# Reshaping a minibinder against TrbH

An arginine stood out from a β-strand of the conjugal transfer protein TrbH, from a Deltaproteobacteria bacterium, offering a charged tip for hydrogen bonds and a long stem for packing. A 76-residue minibinder covered this site with a helix and a short strand.

Target sequence: MRTFLLAFLFLPLWGCAAVNSNLVDQIGTRYPVDTHALAIEAADELCLHYYPAKTIFRMEHTETVFGTAFEDALRKRGFAVSETEPSGVPLSYVVDELLDAPGTAYVRINAGGQSFSMHRALRQLR

Starting binder sequence: MLIRELRERLERLRRRNPEGRRMFRAFQQFLSREAILLRNRDNPGGWVIFSEEEEDRAFEEFLRRYPEYLRLLLAA

Co-folded model of the target and the binder:
Amino acid sequence: MRTFLLAFLFLPLWGCAAVNSNLVDQIGTRYPVDTHALAIEAADELCLHYYPAKTIFRMEHTETVFGTAFEDALRKRGFAVSETEPSGVPLSYVVDELLDAPGTAYVRINAGGQSFSMHRALRQLR
Amino acid sequence: MLIRELRERLERLRRRNPEGRRMFRAFQQFLSREAILLRNRDNPGGWVIFSEEEEDRAFEEFLRRYPEYLRLLLAA
């Protein structure tokens, strides 16, 4: 008598695709030059903590000034950046102006569950 | 309730409504201020590294200081 193993095609819901909660650039349109420089500093800091030739970061592509510059800066330093690699190190960012100290930006990078934070004076609109 | 469960609730809330987004931004401002004031006083301009546990403790303090946010998350 037949046993139907209906293997439900369990399409694995790759639920990680919507999980990058910290892809935030609040200042890039007003301070594009400063924001680009901050992205370079962030990529340099990650070089001190991750070996570029062995590291794939997992970060969704965004059209923000910071996100575009950061992705490019990471690749130029030898990191792989993938939106979907399951074994990639999760990577996210927040870039914003301090509300109680206008003219100061902060950058917060989360990489693999650690966060890296710094601040800089914003020098120039546009 | 575990602090990580509350952090997960904030992540869901900020994706769905403006109050969640304001709370998220408020926590990021709080965390950045604490990093500047407490951990980077003697090394201005340097990077401050928080472990996941240190961020959880910071979030706990944030909710203690702003109990209206705690009430919002408990209701979410």

All structures here were modelled, and every binding effect is a prediction rather than a measurement. Each candidate was made from, and compared with, the current lead, meaning the best design up to that point.

## Candidate 1: positions 29 and 32

Where Q to E at position 29 and S to H at position 32 were made, predicted affinity fell sharply. In the binder's second helix, Q29 had hydrogen-bonded to target D96 and the backbone of E97 and L99. Glutamate lost those bonds and brought negative charge near target D100, while the histidine traded target Y106 for L98 and H119. Either replacement could have contributed, and neither was kept.

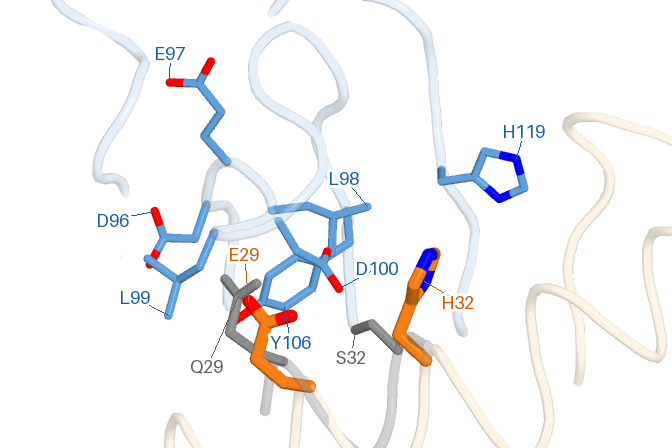
Q to E at position 29 and S to H at position 32, with old side chains gray, new ones orange, and target residues including D96, D100, Y106 and H119 blue. Only one of the repeated predictions is pictured each time, with dashes for its possible hydrogen bonds; some don't hold up in repeat predictions, and the text doesn't count them.

## Candidate 2: position 55

Honestly, the mutant with E to Y at position 55 looked like a wash in the predictions. In the third helix, binder E55 had formed a salt bridge with target R108, the arginine on the strand, and a hydrogen bond to S115. Tyrosine simply rested against S115, while binder Q28 and S32 gained bonds to R108, perhaps compensating. The starting design stayed the lead.

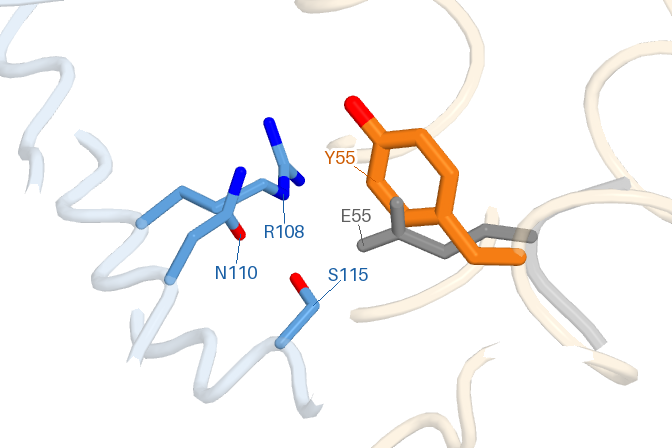
E to Y at position 55, beside target R108, N110 and S115.

## Candidate 3: position 29

The variant with Q to R at position 29 was predicted to be strongly affinity-lowering. Arginine formed a salt bridge with target D96, but the bonds to the target backbone vanished and the binder shifted. Complementary charge apparently could not replace the fit of the shorter amide, and glutamine stayed.

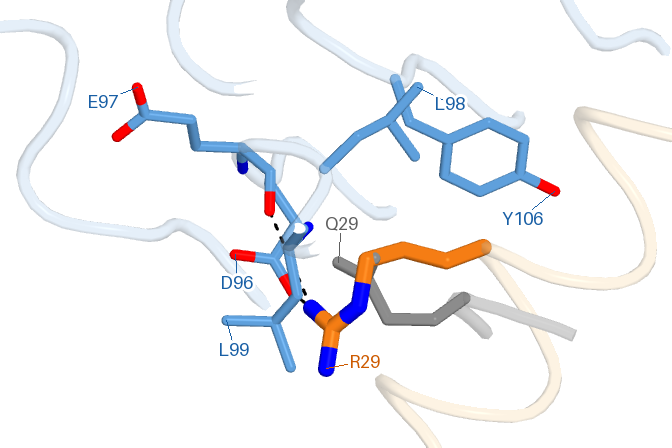
Q to R at position 29, beside target D96, E97, L98 and L99.

## Candidate 4: position 29

With Q to I at position 29, computed affinity dropped steeply. The variant could not be placed reliably on the target, so its contacts were unknown. Isoleucine has no side-chain group able to make glutamine's hydrogen bonds, a plausible cause of the loss. It was discarded.

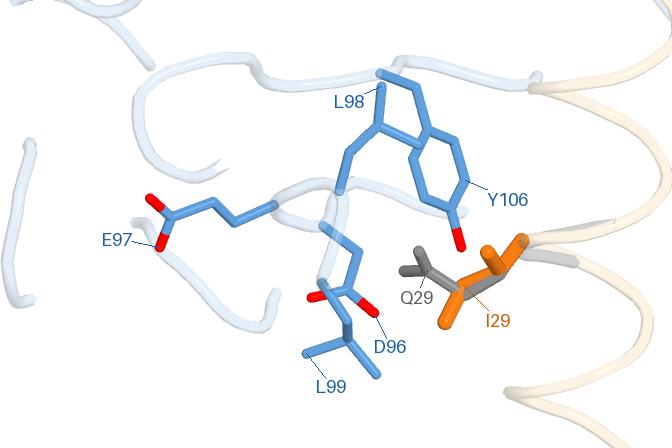
Q to I at position 29, laid onto the earlier design's pose near target D96, E97, L98 and L99.

## Candidate 5: position 55

The mutant with E to Q at position 55 looked like an improvement in the model. Glutamine gave up the salt bridge to target R108 and the hydrogen bond to S115, instead bonding to the backbone of G113 and leaning on S115. Binder F50 also settled against S115. The backbone bond, which tyrosine had not made, may explain the advantage. This became the current lead.

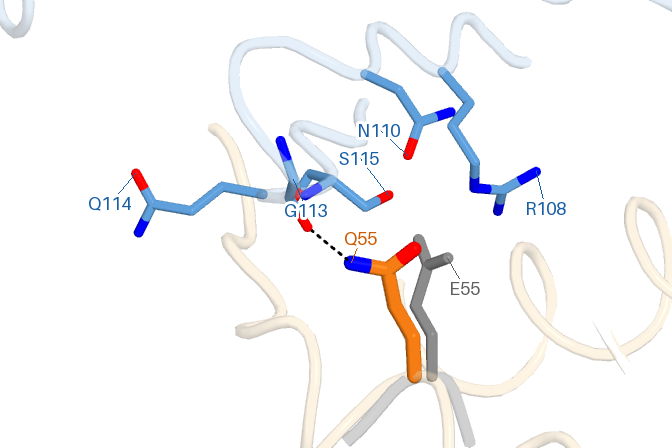
E to Q at position 55, beside target R108, G113 and S115.

## Candidate 6: position 15

The replacement R to M at position 15 was computed to be affinity-preserving. The arginine, in the binder's first helix, had only grazed target S21 and N22. Methionine lay against N22, but nonpolar contact with this polar loop residue seemed to add little. The current lead kept its arginine.

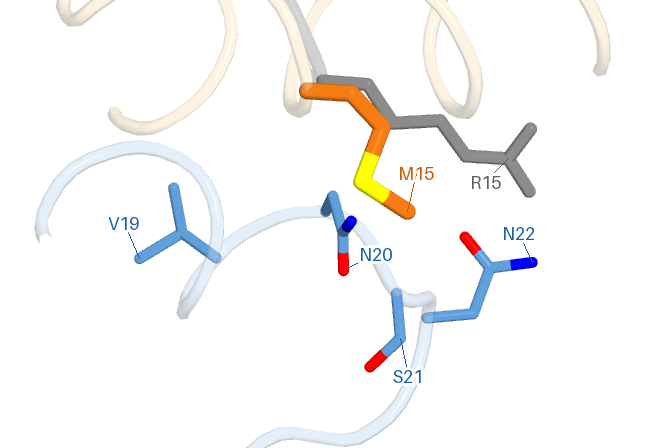
R to M at position 15, beside target S21 and N22.

## Candidate 7: position 28

Where Q to I at position 28 was made, expected affinity declined. From the second helix, binder Q28 had packed against target V94 and Y106 while hydrogen-bonding to R108. Isoleucine retained only Y106, and binder L31, S32 and R39 lost contacts too. A new salt bridge from binder E11 to target R108 evidently did not make up the difference, and the candidate was dropped.

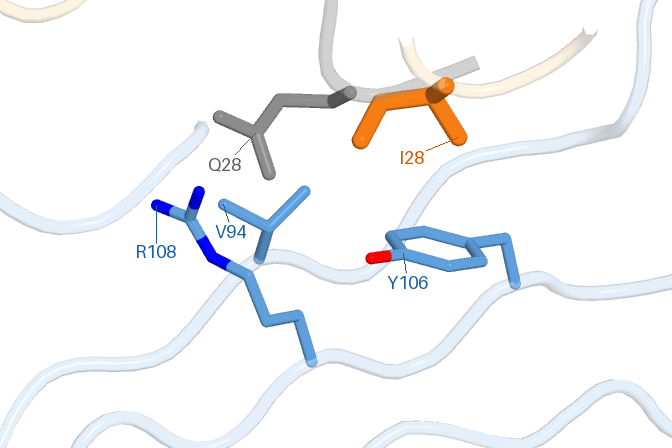
Q to I at position 28, beside target V94, Y106 and R108.

## Candidate 8: positions 29 and 50

The mutant with Q to D at position 29 and F to H at position 50 looked like a long step backward in the predictions. On the binder's strand, histidine preserved phenylalanine's backbone pairing and packing with target S115. Aspartate, shorter than glutamine and negatively charged, lost the hydrogen bonds and touched only target L99. That pointed to position 29 without isolating it. Neither replacement was retained.

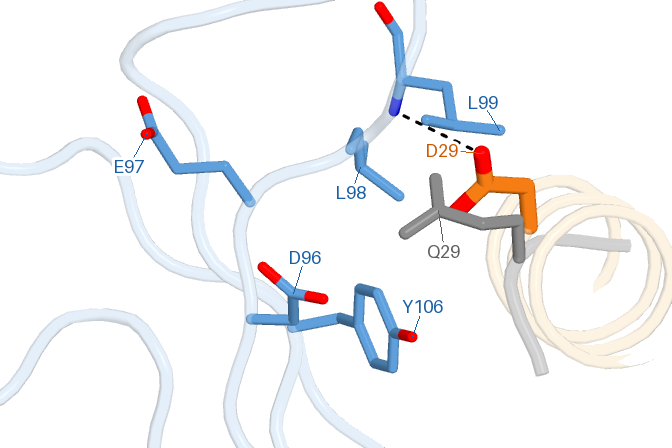
Q to D at position 29, beside target D96, E97, L98 and L99.

## Candidate 9: position 47

The variant with W to K at position 47 was predicted to be affinity-lowering. From a binder loop, tryptophan had wedged between a target helix (E41, A42, E45) and the sheet (V107, I109, F116, S117, M118). Lysine formed a salt bridge with E41 but packed against only E45 and M118. A slender, charged chain probably could not fill the space of the broad ring, and tryptophan stayed.

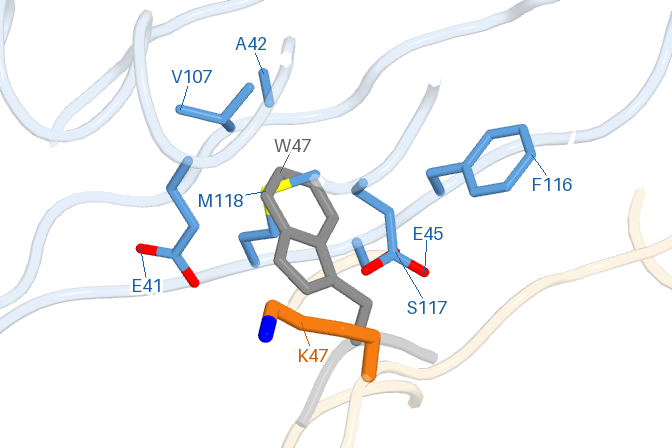
W to K at position 47, beside target E41, E45, F116 and M118.

## Candidate 10: position 40

Where N to D at position 40 was made, modelled affinity climbed. Neither residue at this binder loop position made lasting contact with the target. Elsewhere, binder R15 gained a salt bridge with target E60, but the contacts did not clearly explain the gain. The candidate became the current lead, carrying D40 and Q55.

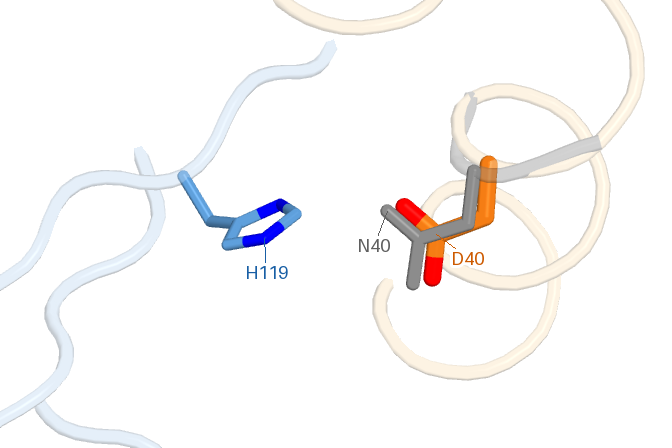
N to D at position 40, shown with target H119.

## Candidate 11: positions 15 and 29

Honestly, pairing R to S at position 15 with Q to L at position 29 looked like a major setback in the model. Serine gave up contact with target N22 and E60, merely brushing V19 and S21. Leucine packed against target L98 and Y106 but could not supply glutamine's hydrogen bonds. Both losses may have mattered, and the lead was unchanged.

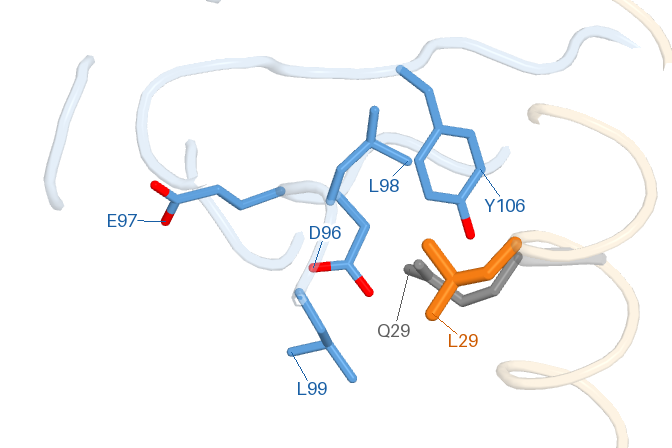
Q to L at position 29, beside target D96, L98 and Y106.

## Candidate 12: position 28

The variant with Q to V at position 28 was computed to be strongly affinity-lowering. Valine still touched target V94 and Y106, but both it and binder S32 now lacked hydrogen bonds to R108, although binder Q55 gained one. Together with the isoleucine result, this suggested that nonpolar packing alone was insufficient here. Both residues are also β-branched, which tends to suit helices poorly. Glutamine was retained.

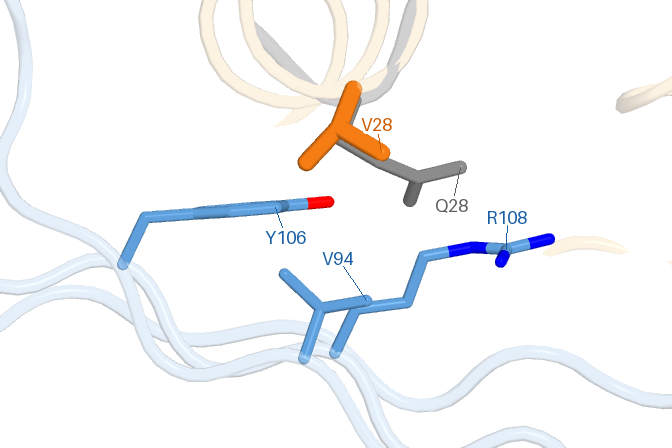
Q to V at position 28, beside target V94, Y106 and R108.

## Candidate 13: position 49

With I to Y at position 49, predicted affinity fell. On the binder's strand, isoleucine had rested against target Q114 and F116. Tyrosine kept F116, left Q114 and hydrogen-bonded to target E45 and H49, while binder R15 lost its bridge to target E60. The new bonds may not have repaid the cost of taking polar groups out of water. The replacement was set aside.

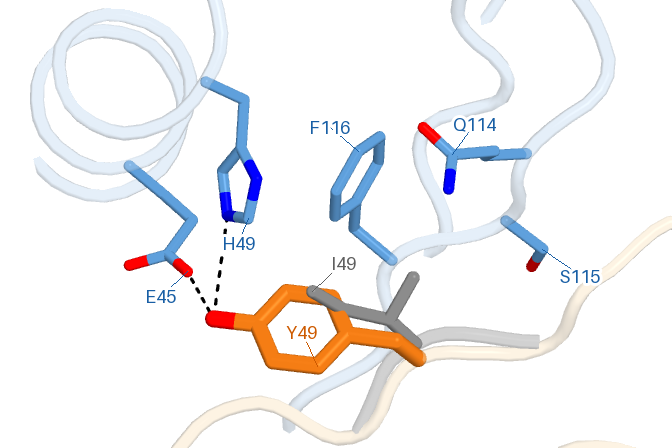
I to Y at position 49, beside target E45, H49, Q114 and F116.

## Candidate 14: positions 25 and 33

The mutant with R to N at position 25 and R to K at position 33 looked like a large step backward in computed binding. Both sat in the second helix. Lysine preserved the salt bridge with target D100, whereas asparagine lost the one with D96. Binder Q29 also lost its bond to D96, so R25 may have helped organize that patch, though it was never replaced alone. Both arginines stayed.

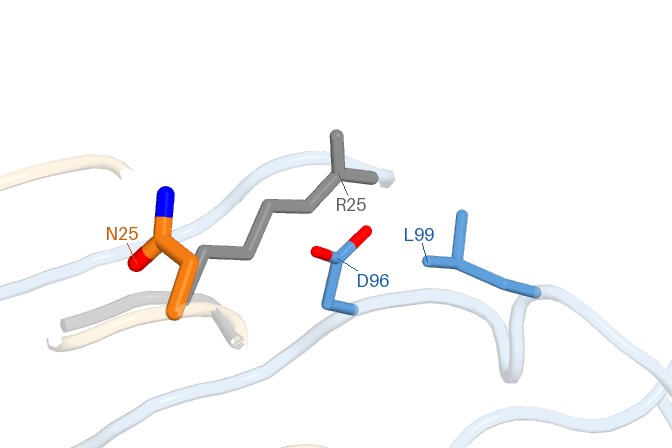
R to N at position 25, beside target D96 and L99.

## Candidate 15: positions 14 and 36

The variant with R to K at position 14 and I to L at position 36 was predicted to be affinity-preserving. In the first helix, lysine bonded to the backbone of target S21 where arginine had used that of N22. In the second helix, leucine met target H119 as isoleucine had. Similar chemistry seemed to do similar work, and the current lead stood.

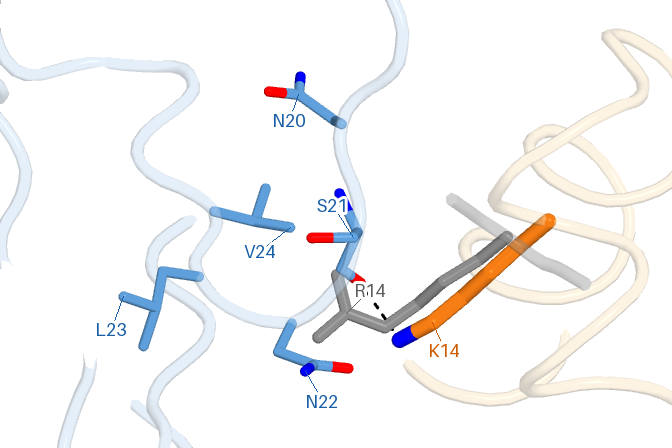
R to K at position 14, beside target N20, S21 and N22.

## Candidate 16: positions 14 and 45

Where R to K at position 14 and G to L at position 45 were made, expected affinity rose. Lysine hydrogen-bonded to target N22 and the backbone of S21. In the binder's loop, glycine had hardly reached target R120, whereas leucine packed against it and bonded to it through its own backbone. Since K14 had appeared in a neutral pair, leucine was the likelier contributor, although neither was tested alone. Both entered the current lead.

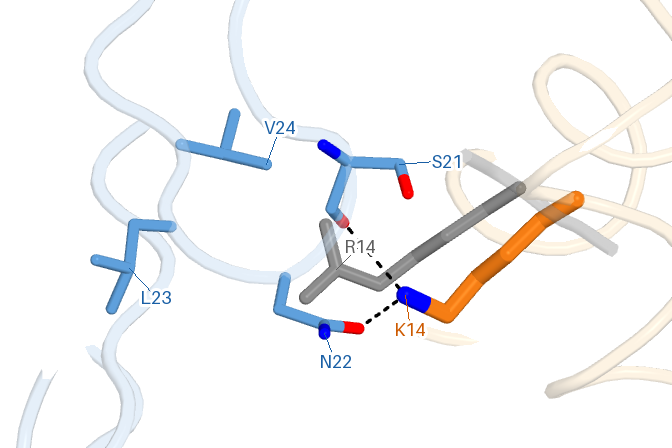
R to K at position 14, beside target S21, N22, L23 and V24.

## Candidate 17: positions 13 and 45

The mutant with L to R at position 13 and L to G at position 45 looked like a step backward in the model. Position 13, in the first helix, had no persistent target contact with either side chain. Restoring glycine removed the packing and hydrogen bond with target R120. This supported a role for binder L45, though R13 might have disturbed the binder's own fold. Neither replacement was carried forward.

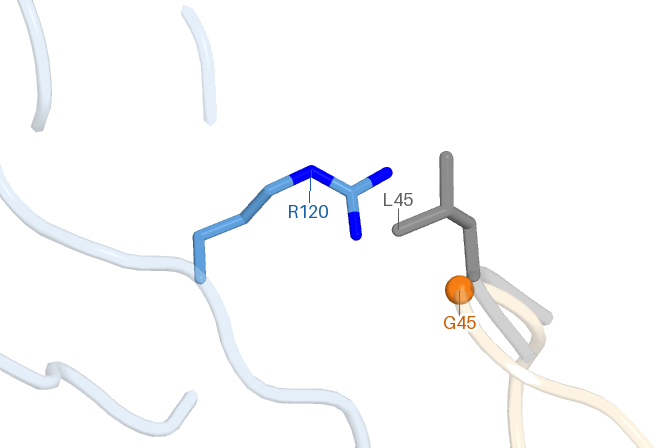
L to G at position 45, beside target R120.

## Candidate 18: positions 29 and 55

The variant with Q to S at position 29 and Q to Y at position 55 was predicted to be strongly affinity-lowering. The short serine kept only the bond to the backbone of target L99. Tyrosine engaged target R108 but abandoned G113 and S115. Earlier results cast suspicion on serine, although losing Q55 could have added to the cost. The candidate was rejected.

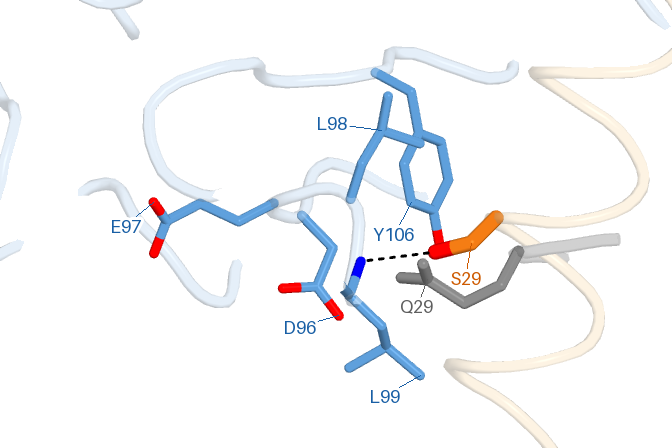
Q to S at position 29, beside target D96, E97, L98 and L99.

## The final design

Candidate 16 was the best overall, and was predicted to bind far better than the start. It carried R to K at position 14, N to D at position 40, G to L at position 45 and E to Q at position 55.

Final binder sequence: MLIRELRERLERLKRRNPEGRRMFRAFQQFLSREAILLRDRDNPLGWVIFSEEEQDRAFEEFLRRYPEYLRLLLAA

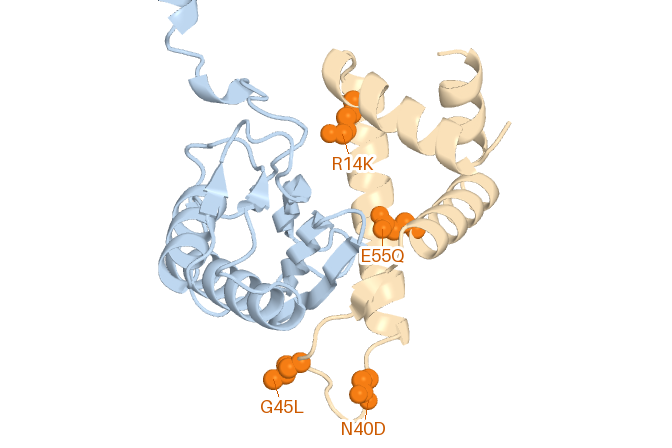
The final complex, with the target pale blue, the binder pale orange and the side chains that differ from the start as orange spheres.

## What TrbH wants from a binder

The predictions favored precisely placed amides on the binder's second helix. Binder Q29 bonded to target D96 and the adjoining backbone, and every candidate that replaced it fared far worse, whether the substitute was acidic, basic, nonpolar or small. Binder Q28 combined packing with bonds to target R108, and outperformed branched nonpolar residues. Positive side chains at binder positions 25 and 33 complemented target D96 and D100.

Around the binder's strand, which paired its backbone with target S115 and S117, the models preferred a broad aromatic ring at position 47 over lysine, and isoleucine at 49 over tyrosine. They also favored glutamine at 55, probably leucine at 45 against target R120, and aspartate at 40 for reasons the contacts left unclear. Binder positions 14, 15 and 36 appeared more tolerant.

The main thing to avoid, by these predictions, was trading a well-fitted hydrogen-bond network or a filled pocket for a new salt bridge.